Target, a cupredoxin domain-containing protein from Betaproteobacteria: MLAGAATAGGLAGLSGVTAAIAADAVVDVEIKGNLFVPEAVTITPGTTVRWTNHERRTTHSVLFPAESLESERLLPGDSWQRKFDKPGRHPYTCGPHAEMKGLVVAEQVPFPPK

Starting antibody Fv, numbered sequentially along each chain: VH: QVQLVQSGAEVKKPGSSVKVSCKASGGTFDKGYISWVRQAPGQGLEWMGWILQEFGDTNYAQKFQGRVIITADESSNTAYMELNSLKSEDTAVYYCAKLLRYKISPGNTDHTHRLEIWGQGTMVTVSS VL: DIVLTQTPLSLPVSLGDQASISCRSSQSLLYSSGNTDLHWYLQKPGQSPKLLIYKVSNRFSGVPDRFSGSGSGTDFTLKISRVEAEDLGVYFCSQLSHDLRWTFGAGTKLELK

Here is the predicted structure of the unmutated complex.
């Protein structure tokens, strides 16, 4: 049972002080056809990204080389998830398939400058 | 606890077929792979194939391709292995094995851990 | 398929001896980032195989610390620092290939002299 963040309900009627409530969201990335789909996701800090291997006969992994972090080997149907708590760019690949590229960008939604 | 319980020993003639069952019982048993592995007396372990229970996809070792049929009945949590055109060298103990999945920690990353469980084995003797 | 070659096939020992068992693969088992899905099992007479060591060097729950695994790439070793009577049996290495094909070494029988 996932506690998915509801999209922050678009209750724009509140005054400008209400935008700060972040919900814990889950963003899905599918692994199929030797691709990460979508290849890039942009999230807010606190968002969990979940990778699911939709292949039937091939294993994959989610490898972040700059961070020395790799998921467990994902057999068909397996999933792995990671919460991204801080702003940053996180390029990744599949371990055995270095040509498979992915990117997670975690960034705050800025207030307008003034 | 999840257990795999296999059907009883069988004695078969050359040229016949055998169908061994493997039933999962106890606990929650979800989708995943059931593998079949055999062991001739005094010999090593030999992987025969697997079935992905949810979809019925199979993968067979080359040695058994064309002679083995692995099936599953999800409603009864039972998988089957049928080996056709039996020969004396098919005399062996036949095992089913299952990879169970569970997650340990809700930290910033989840790591799936796997626990293998094996059935008790089914002796199949092929003799004339 | 990936072939795992174990040596020796028979290893006679006295209780208290150190034992060493080799497993060599026909292809590198090095997954990216250094992961290697090479596992060791112990099968005692009349029993199904039991997982002993996973991913080269990690002892499964309840496995005594006299068991250790090492190696990388194509060459792997299981060591028992002081053999006890309960350690007798057949040891197998195994691997699961990238296309989900499971293979085993032929086994090493650890037995009393």
């Amino acid at each position: 049972m996932l506690a998915g963040a509801a999209t922050a309900g678009g209750l724009a009627g509140l005054s400008g002080v209400t935008a700060a409530i972040a919900a814990d969201a889950v963003v899905d990335v599918e692994i199929k056809g030797n691709l990460f789909v979508p290849e890039a996701v942009t999230i807010t800090p606190g968002t969990t990204v979940r990778w699911t291997n939709h292949e039937r006969r091939t294993t994959h992994s989610v490898l972040f080389p700059a961070e020395s972090l790799e998921s467990e080997r994902l057999l068909p149907g397996d999933s792995w998830q990671r919460k991204f708590d801080k702003p940053g760019r996180h390029p990744y690949t599949c371990g055995p398939h270095a040509e498979m590229k992915g990117l997670v960008v975690a960034e705050q939604v800025p207030f307008p400058p003034k | 606890q999840v257990q795999l319980v296999q059907s009883g020993a069988e004695v078969k003639k050359p040229g016949s077929s055998v169908k061994v069952s493997c039933k999962a019982s106890g606990g929650t048993f979800d989708k995943g792979y059931i593998s079949w592995v055999r062991q001739a007396p005094g010999q090593g372990l030999e992987w025969m194939g697997w079935i992905l229970q949810e979809f019925g996809d199979t993968n067979y070792a080359q040695k058994f391709q064309g002679r083995v049929i692995i099936t599953a009945d999800e409603s009864s949590n039972t998988a089957y292995m049928e080996l056709n055109s039996l020969k004396s060298e098919d005399t062996a103990v036949y095992y089913c094995a299952k990879l169970l999945r569970y997650k340990i920690s809700p930290g910033n990353t989840d790591h799936t851990h796997r626990l293998e469980i094996w059935g008790q084995g089914t002796m199949v003797t092929v003799s004339s | 398929d990936i072939v795992l070659t174990q040596t020796p096939l028979s290893l006679p020992v006295s209780l208290g001896d150190q034992a060493s068992i080799s497993c060599r693969s026909s292809q590198s088992l090095l997954y990216s980032s250094g992961n290697t899905d090479l596992h060791w099992y112990l099968q005692k007479p009349g029993q199904s195989p039991k997982l002993l060591i996973y991913k080269v060097s990690n002892r499964f729950s309840g496995v005594p610390d006299r068991f250790s695994g090492s190696g990388s790439g194509t060459d792997f070793t299981l060591k028992i620092s002081r053999v006890e009577a309960e350690d007798l049996g057949v040891y197998f290495c195994s691997q699961l290939s990238h296309d989900l094909r499971w293979t085993f070494g032929a086994g090493t029988k650890l037995e009393l002299k």

All structures and binding outcomes below came from prediction, and none was measured.

## Mutant 1: heavy R101Y/light L96Y

Heavy Arg101, in CDR-H3, packed against target Asp78 and formed a salt bridge with it. Light Leu96, in CDR-L3, hydrogen-bonded through its backbone to target Arg73. Judged against the parent sequence, here the starting Fv, R101Y/L96Y conferred greatly diminished predicted binding and was dropped.

The mutant could not be placed reliably on the target. Tyrosine cannot replace the charge at heavy 101 and may have crowded light 96, but the two effects could not be separated.

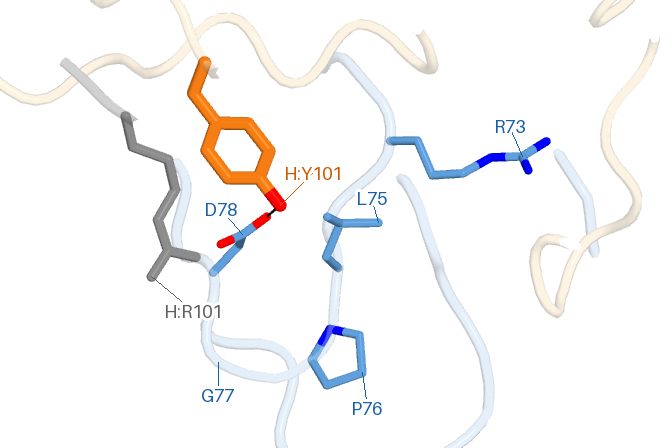
Heavy R101Y near target Arg73, Leu75 and Asp78, with the old side chain in gray, the new one in orange and target residues in blue. Dashes in these pictures mark polar contacts in a single prediction; the text goes by what most predictions agree on, which may be fewer bonds.

## Mutant 2: heavy D57V/light S97I

Heavy Asp57, in CDR-H2, lay against target Arg56 in a salt bridge, and the backbone of light Ser97, in CDR-L3, hydrogen-bonded to target Arg73. The binder bearing D57V/S97I was predicted to engage the target far less tightly than the parent sequence did, and was discarded.

No dependable binding geometry emerged. Both substitutions put branched, nonpolar side chains near target arginines, and either could have been responsible.

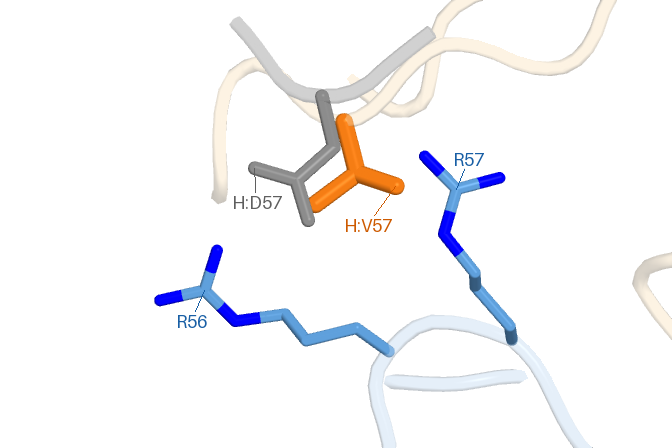
Heavy D57V, laid onto the parent pose, beside target Arg56 and Arg57.

## Mutant 3: heavy N108F

Heavy Asn108, in CDR-H3, made a backbone-to-backbone hydrogen bond with target Lys83 and another hydrogen bond to target Asp85. In the N108F mutant, the predicted interaction with the target was roughly preserved, and the parent sequence was kept.

Heavy Phe108 found no lasting partner, and heavy Thr109 and Asp110 lost contacts with target Arg82 and Trp80, respectively. Light His98 gained a hydrogen bond to target Arg73. This stretch of CDR-H3 apparently contributed little in this pose.

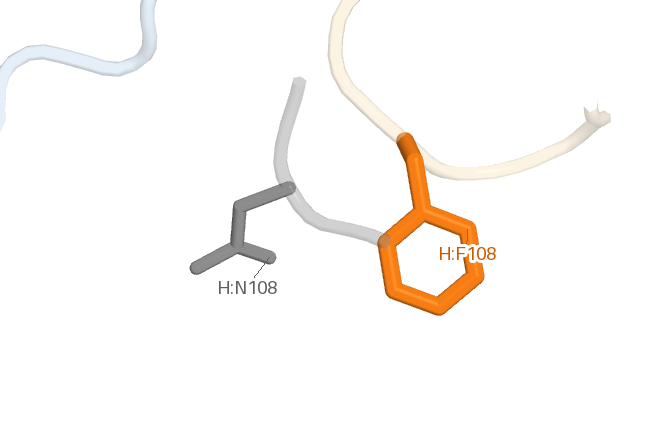
Heavy N108F, with the parent laid onto the new pose and no target residue near enough to draw.

## Mutant 4: light S32R/D37Y

Both positions lay in CDR-L1. Light Ser32 hydrogen-bonded to target Glu70 and rested on target Gly95, while light Asp37 packed and formed a salt bridge with target Arg73. Relative to the parent sequence, S32R/D37Y conferred improved predicted binding, and this mutant became the parent.

Light Arg32 hydrogen-bonded to the backbone of target Cys94 and packed on target Ala98, and light Tyr37 lay against target Arg73. Heavy Arg101 lost its packing on target Asp78, and light Ser97 its bond to target Arg73. Arginine's reach and an aromatic face beside a target arginine plausibly outweighed the lost salt bridge, though neither substitution was tested alone.

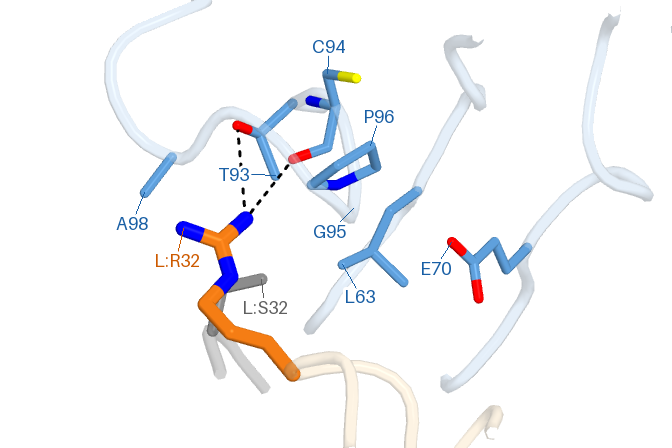
Light S32R among target Glu70, Cys94, Gly95 and Ala98.

## Mutant 5: heavy N59D

Heavy Asn59, in CDR-H2, only grazed target Arg57. The binder bearing N59D was predicted to engage the target about as tightly as the parent sequence did, and was not carried forward.

Heavy Asp59 formed a salt bridge with target Arg57, and heavy Thr112 came to rest on target Glu72. The ion pair may have repaid little more than the cost of stripping water from its charges.

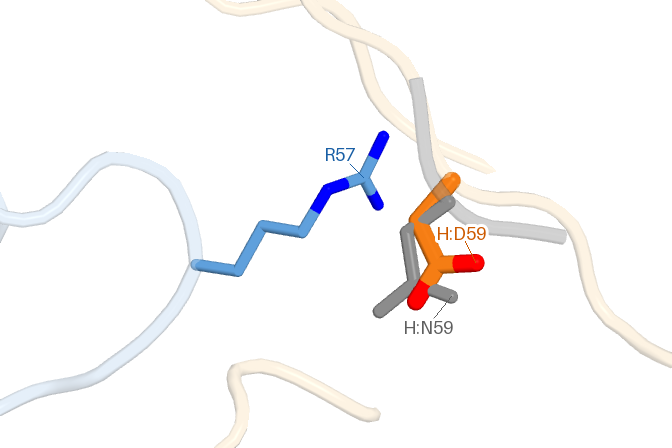
Heavy N59D beside target Arg57.

## Mutant 6: light D99P

Light Asp99, in CDR-L3, made only marginal contact with target Arg57 and Thr58. In the D99P mutant, the predicted interaction was severely weakened, so the parent sequence stood.

The modelled complex had no trustworthy pose. Proline removes a charge and a backbone NH and restricts the chain, so it may have distorted the loop that positions light His98 and Leu100 on the target.

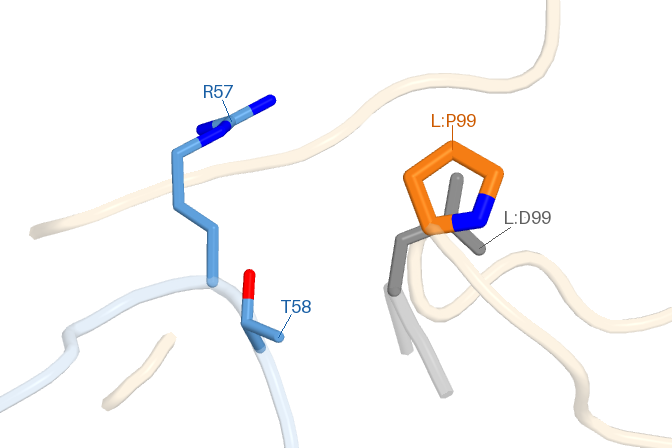
Light D99P, laid onto the parent pose, near target Arg57 and Thr58.

## Mutant 7: heavy P106H

Heavy Pro106, in CDR-H3, just brushed target Gln81. Judged against the parent sequence, P106H conferred essentially no change in predicted binding and was set aside.

The pose shifted, and heavy His106 held no consistent contact. Heavy Arg101 gained a hydrogen bond to the backbone of target Gly77, and heavy Asp110 packed on target Gln81. Position 106 probably lay too far out for its side chain to matter much.

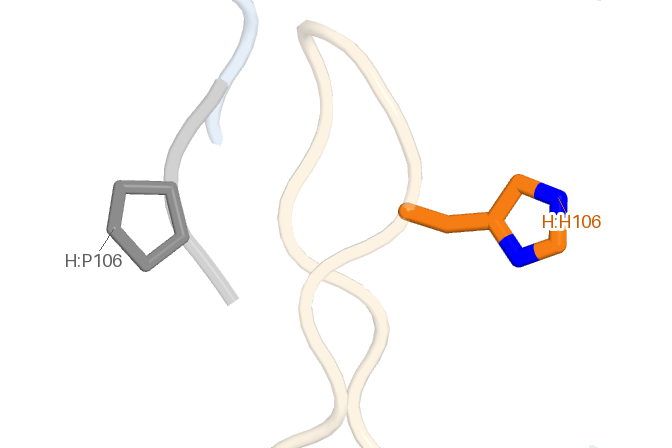
Heavy P106H, with the parent laid onto the new pose and no target residue within drawing range.

## Mutant 8: light L100Q

Light Leu100, in CDR-L3, nestled against target Arg57, Thr59 and Pro76. The binder bearing L100Q was expected to engage the target much less tightly than the parent sequence did, and was rejected.

Its position on the target was left uncertain. Leucine had bridged two target loops with nonpolar packing, and a polar amide was probably a poor fit between them.

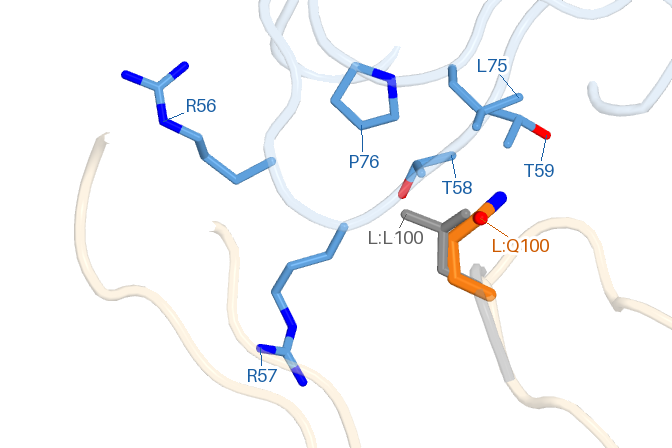
Light L100Q, laid onto the parent pose, among target Arg57, Thr59, Leu75 and Pro76.

## Mutant 9: heavy D57N/I117A

Heavy Asp57 still packed on target Arg56 and paired with its charge, whereas heavy Ile117, in CDR-H3, had no regular target contact. In the D57N/I117A mutant, the predicted interaction was weakened, and the parent sequence was retained.

Heavy Asn57 kept the packing but traded the salt bridge for a hydrogen bond to the backbone of target Arg56. Heavy Ala117 remained out of contact. Together with mutant 2, this suggested that the negative charge mattered, although both mutants carried a second substitution, and the smaller alanine could have loosened CDR-H3.

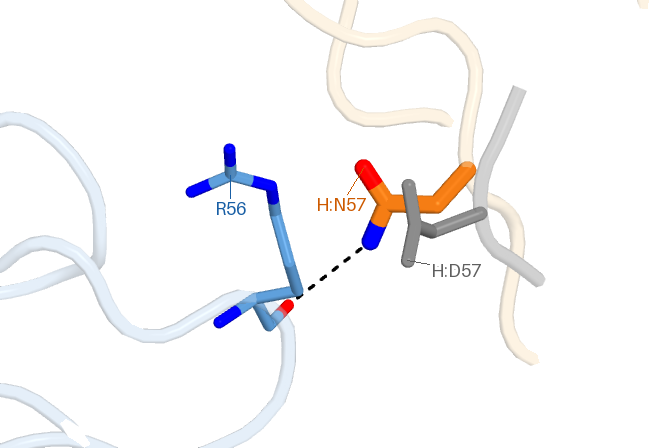
Heavy D57N beside target Arg56.

## Mutant 10: heavy D110S

In the current parent sequence, heavy Asp110 of CDR-H3 made only glancing contact with target Trp80. Against that parent, D110S conferred improved predicted binding and was adopted.

Heavy Ser110 itself only skimmed target Asp78, but the pose shifted. Heavy Thr109 now hydrogen-bonded through its backbone to target Ser79, including a backbone-to-backbone bond, and heavy His111 packed on target Leu75. Removing a negative charge may have let the loop settle along the strand carrying target Asp78.

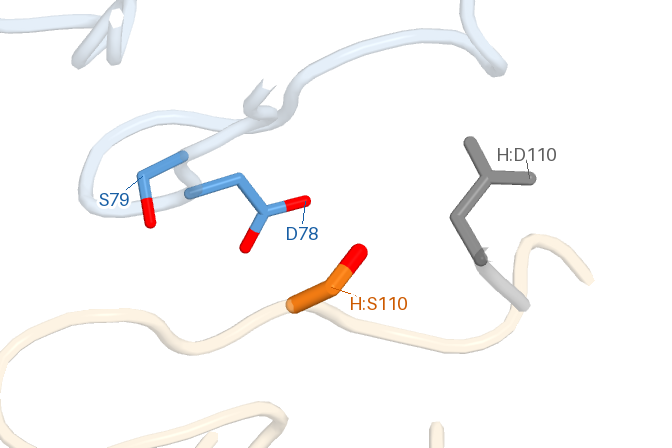
Heavy D110S near target Asp78 and Ser79, with the parent laid onto the new pose.

## Mutant 11: heavy N108F

The substitution from mutant 3 was now made in a parent sequence carrying light S32R/D37Y and heavy D110S. Here heavy Asn108 hydrogen-bonded to target Ser79 and packed on target Gln81. The binder bearing N108F was predicted to engage the target far more tightly than the parent did, and replaced it.

Heavy Phe108 lay across target Arg50 and Ser79, both in strands. Heavy Ile104 gained packing on target Gln81, heavy Ser105 a hydrogen bond to target Arg50, and heavy Tyr33 one to the backbone of target Pro76. Heavy Thr109 lost one bond to target Ser79, and light Leu100 drew away from target Arg57 and Thr58. An aromatic ring pairs well with arginine, and the repositioned loop had probably given it a surface that was out of reach in mutant 3.

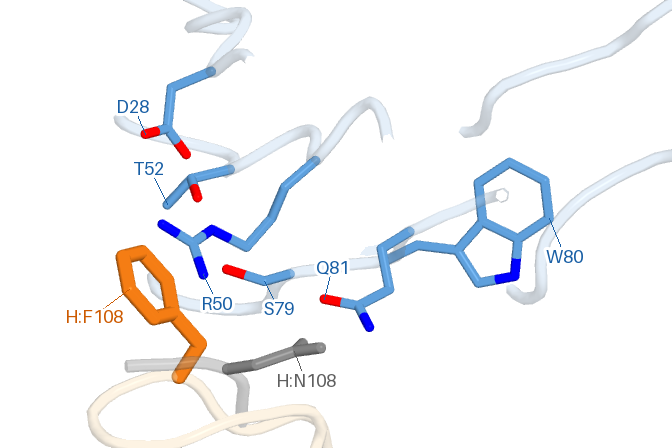
Heavy N108F near target Arg50, Thr52, Ser79 and Gln81.

## Mutant 12: heavy I104E

Heavy Ile104, in CDR-H3, packed against target Gln81. In the I104E mutant, the predicted interaction was weakened, and the substitution was not kept.

Heavy Glu104 made no persistent contact. Heavy Ser105 and Phe108 both lost target Arg50, and heavy Tyr33 lost its bond to target Pro76. New backbone bonds from heavy Gly107 and Thr109 to target Ser79, and packing of heavy Phe108 on target Trp80, did not compensate. Isoleucine may have been bracing the loop in its favored shape.

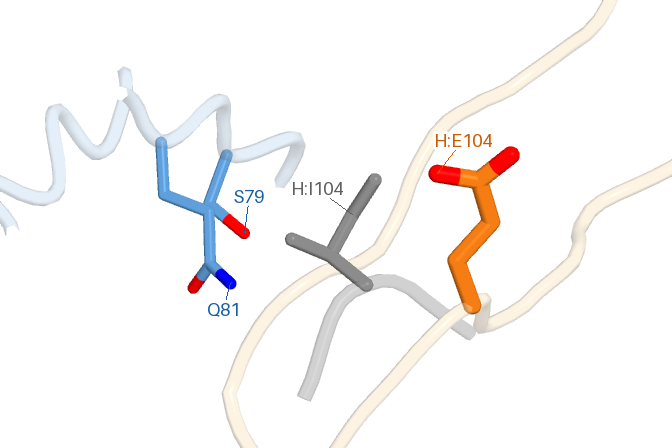
Heavy I104E near target Ser79 and Gln81.

## Mutant 13: light G34F

Light Gly34, in CDR-L1, was scarcely in contact with target Glu70. Compared with the parent sequence, G34F conferred no appreciable change in predicted binding, and the glycine stayed.

Light Phe34 packed on target Leu63, Ser68 and Leu69, and its backbone hydrogen-bonded to target Glu70. However, light Arg32 lost its bond to target Cys94, and light Ser33 its packing on target Leu63 and Glu70. The ring seemed to gain contacts at its neighbors' expense.

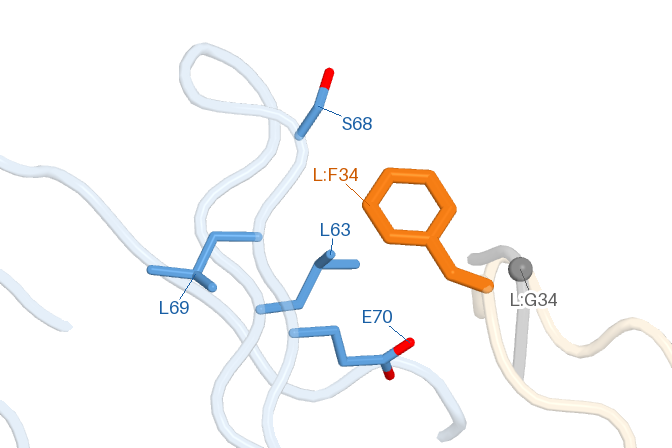
Light G34F beside target Leu63, Ser68, Leu69 and Glu70.

## Mutant 14: heavy I104L

Heavy Ile104, resting on target Gln81, was exchanged for its isomer leucine. The binder bearing I104L was predicted to engage the target less tightly than the parent sequence did, and was dropped.

Heavy Leu104 did not hold the contact, and light Ser97 lost its bond to target Arg73. Packing gained elsewhere, including heavy His111 on target Asp78 and light Leu100 on target Arg57, did not offset this. Since both glutamate and leucine lost the contact, isoleucine's beta-branched shape probably mattered more than hydrophobicity alone.

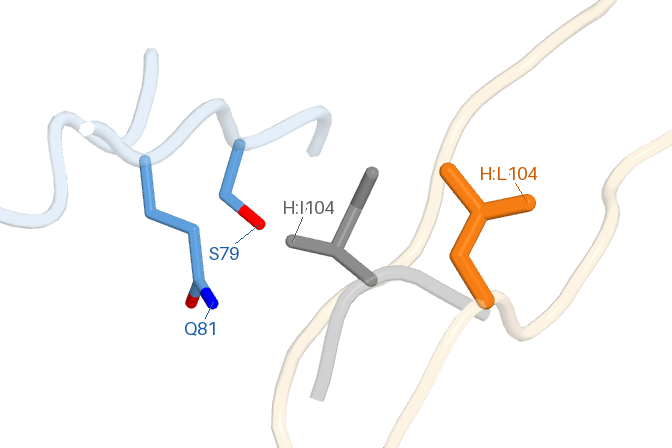
Heavy I104L near target Ser79 and Gln81.

## Mutant 15: heavy S110T/light N35D

Heavy Ser110 by now packed on and hydrogen-bonded to target Asp78. Light Asn35, in CDR-L1, hydrogen-bonded to target Glu70 and the backbone of target Ser71. In the S110T/N35D mutant, the predicted interaction was greatly weakened, and the parent sequence was kept.

Heavy Thr110 only grazed target Asp78, and light Asp35 sat close to the like charge of target Glu72. Heavy Tyr33 slid from target Leu75 onto Pro76, losing its hydrogen bond, and heavy Ile104 left target Gln81. Repulsion from the acidic loop was a likely cause, but threonine's extra methyl could also have disturbed CDR-H3.

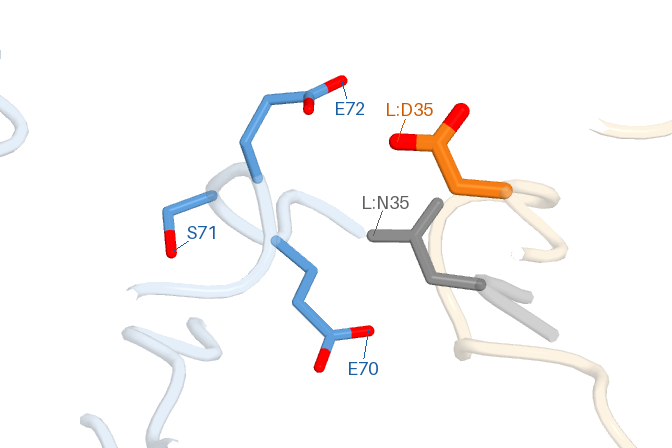
Light N35D beside target Glu70, Ser71 and Glu72.

## Resulting design

The best design was mutant 11, which carried heavy N108F/D110S and light S32R/D37Y. It was predicted to bind far better than the starting Fv, with a confidently modelled interface.

Its sequence: VH: QVQLVQSGAEVKKPGSSVKVSCKASGGTFDKGYISWVRQAPGQGLEWMGWILQEFGDTNYAQKFQGRVIITADESSNTAYMELNSLKSEDTAVYYCAKLLRYKISPGFTSHTHRLEIWGQGTMVTVSS VL: DIVLTQTPLSLPVSLGDQASISCRSSQSLLYRSGNTYLHWYLQKPGQSPKLLIYKVSNRFSGVPDRFSGSGSGTDFTLKISRVEAEDLGVYFCSQLSHDLRWTFGAGTKLELK

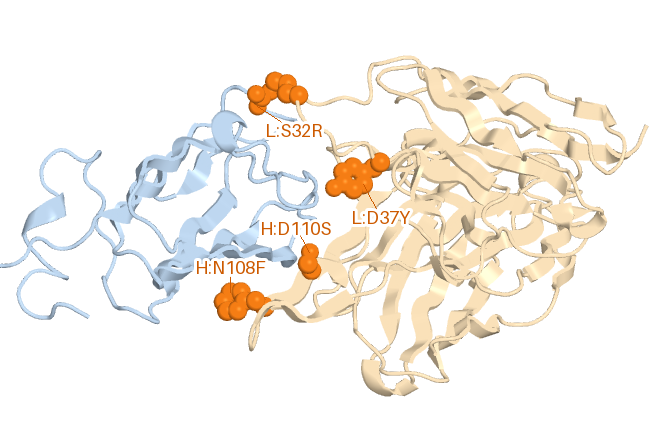
The whole final complex, with the target in pale blue, the binder in pale orange and the side chains that differ from the start as orange spheres.

## What the predictions favored

Along the target's strands, the predictions favored a CDR-H3 with a small, uncharged serine at heavy 110 beside target Asp78 and the heavy Thr109 backbone paired with target Ser79. With the loop so placed, they favored an aromatic ring at heavy 108 on target Arg50 and isoleucine at heavy 104 on target Gln81.

At the target loop spanning Glu70 to Arg73, the favored design had neutral hydrogen-bonding side chains at light 33 and 35, and light Lys55 paired with target Glu72. Light Tyr37 on target Arg73 and light Arg32 reaching the backbone of target Cys94 and Gly95 were favored as a pair. Target Leu75 and Pro76 were covered by heavy Tyr33 and the nonpolar light Leu100, the light 96 to 98 backbone held target Arg73 and Thr59, and an acid at heavy 57 appeared to suit target Arg56.

The predictions disfavored proline at light 99, glutamine at light 100, and glutamate or leucine at heavy 104. Less certainly, because these came in double mutants, they disfavored an acid at light 35, threonine at heavy 110, loss of charge at heavy 57 or 101, and bulkier side chains at light 96 or 97. An added salt bridge at heavy 59 or an added ring at light 34 brought no predicted gain.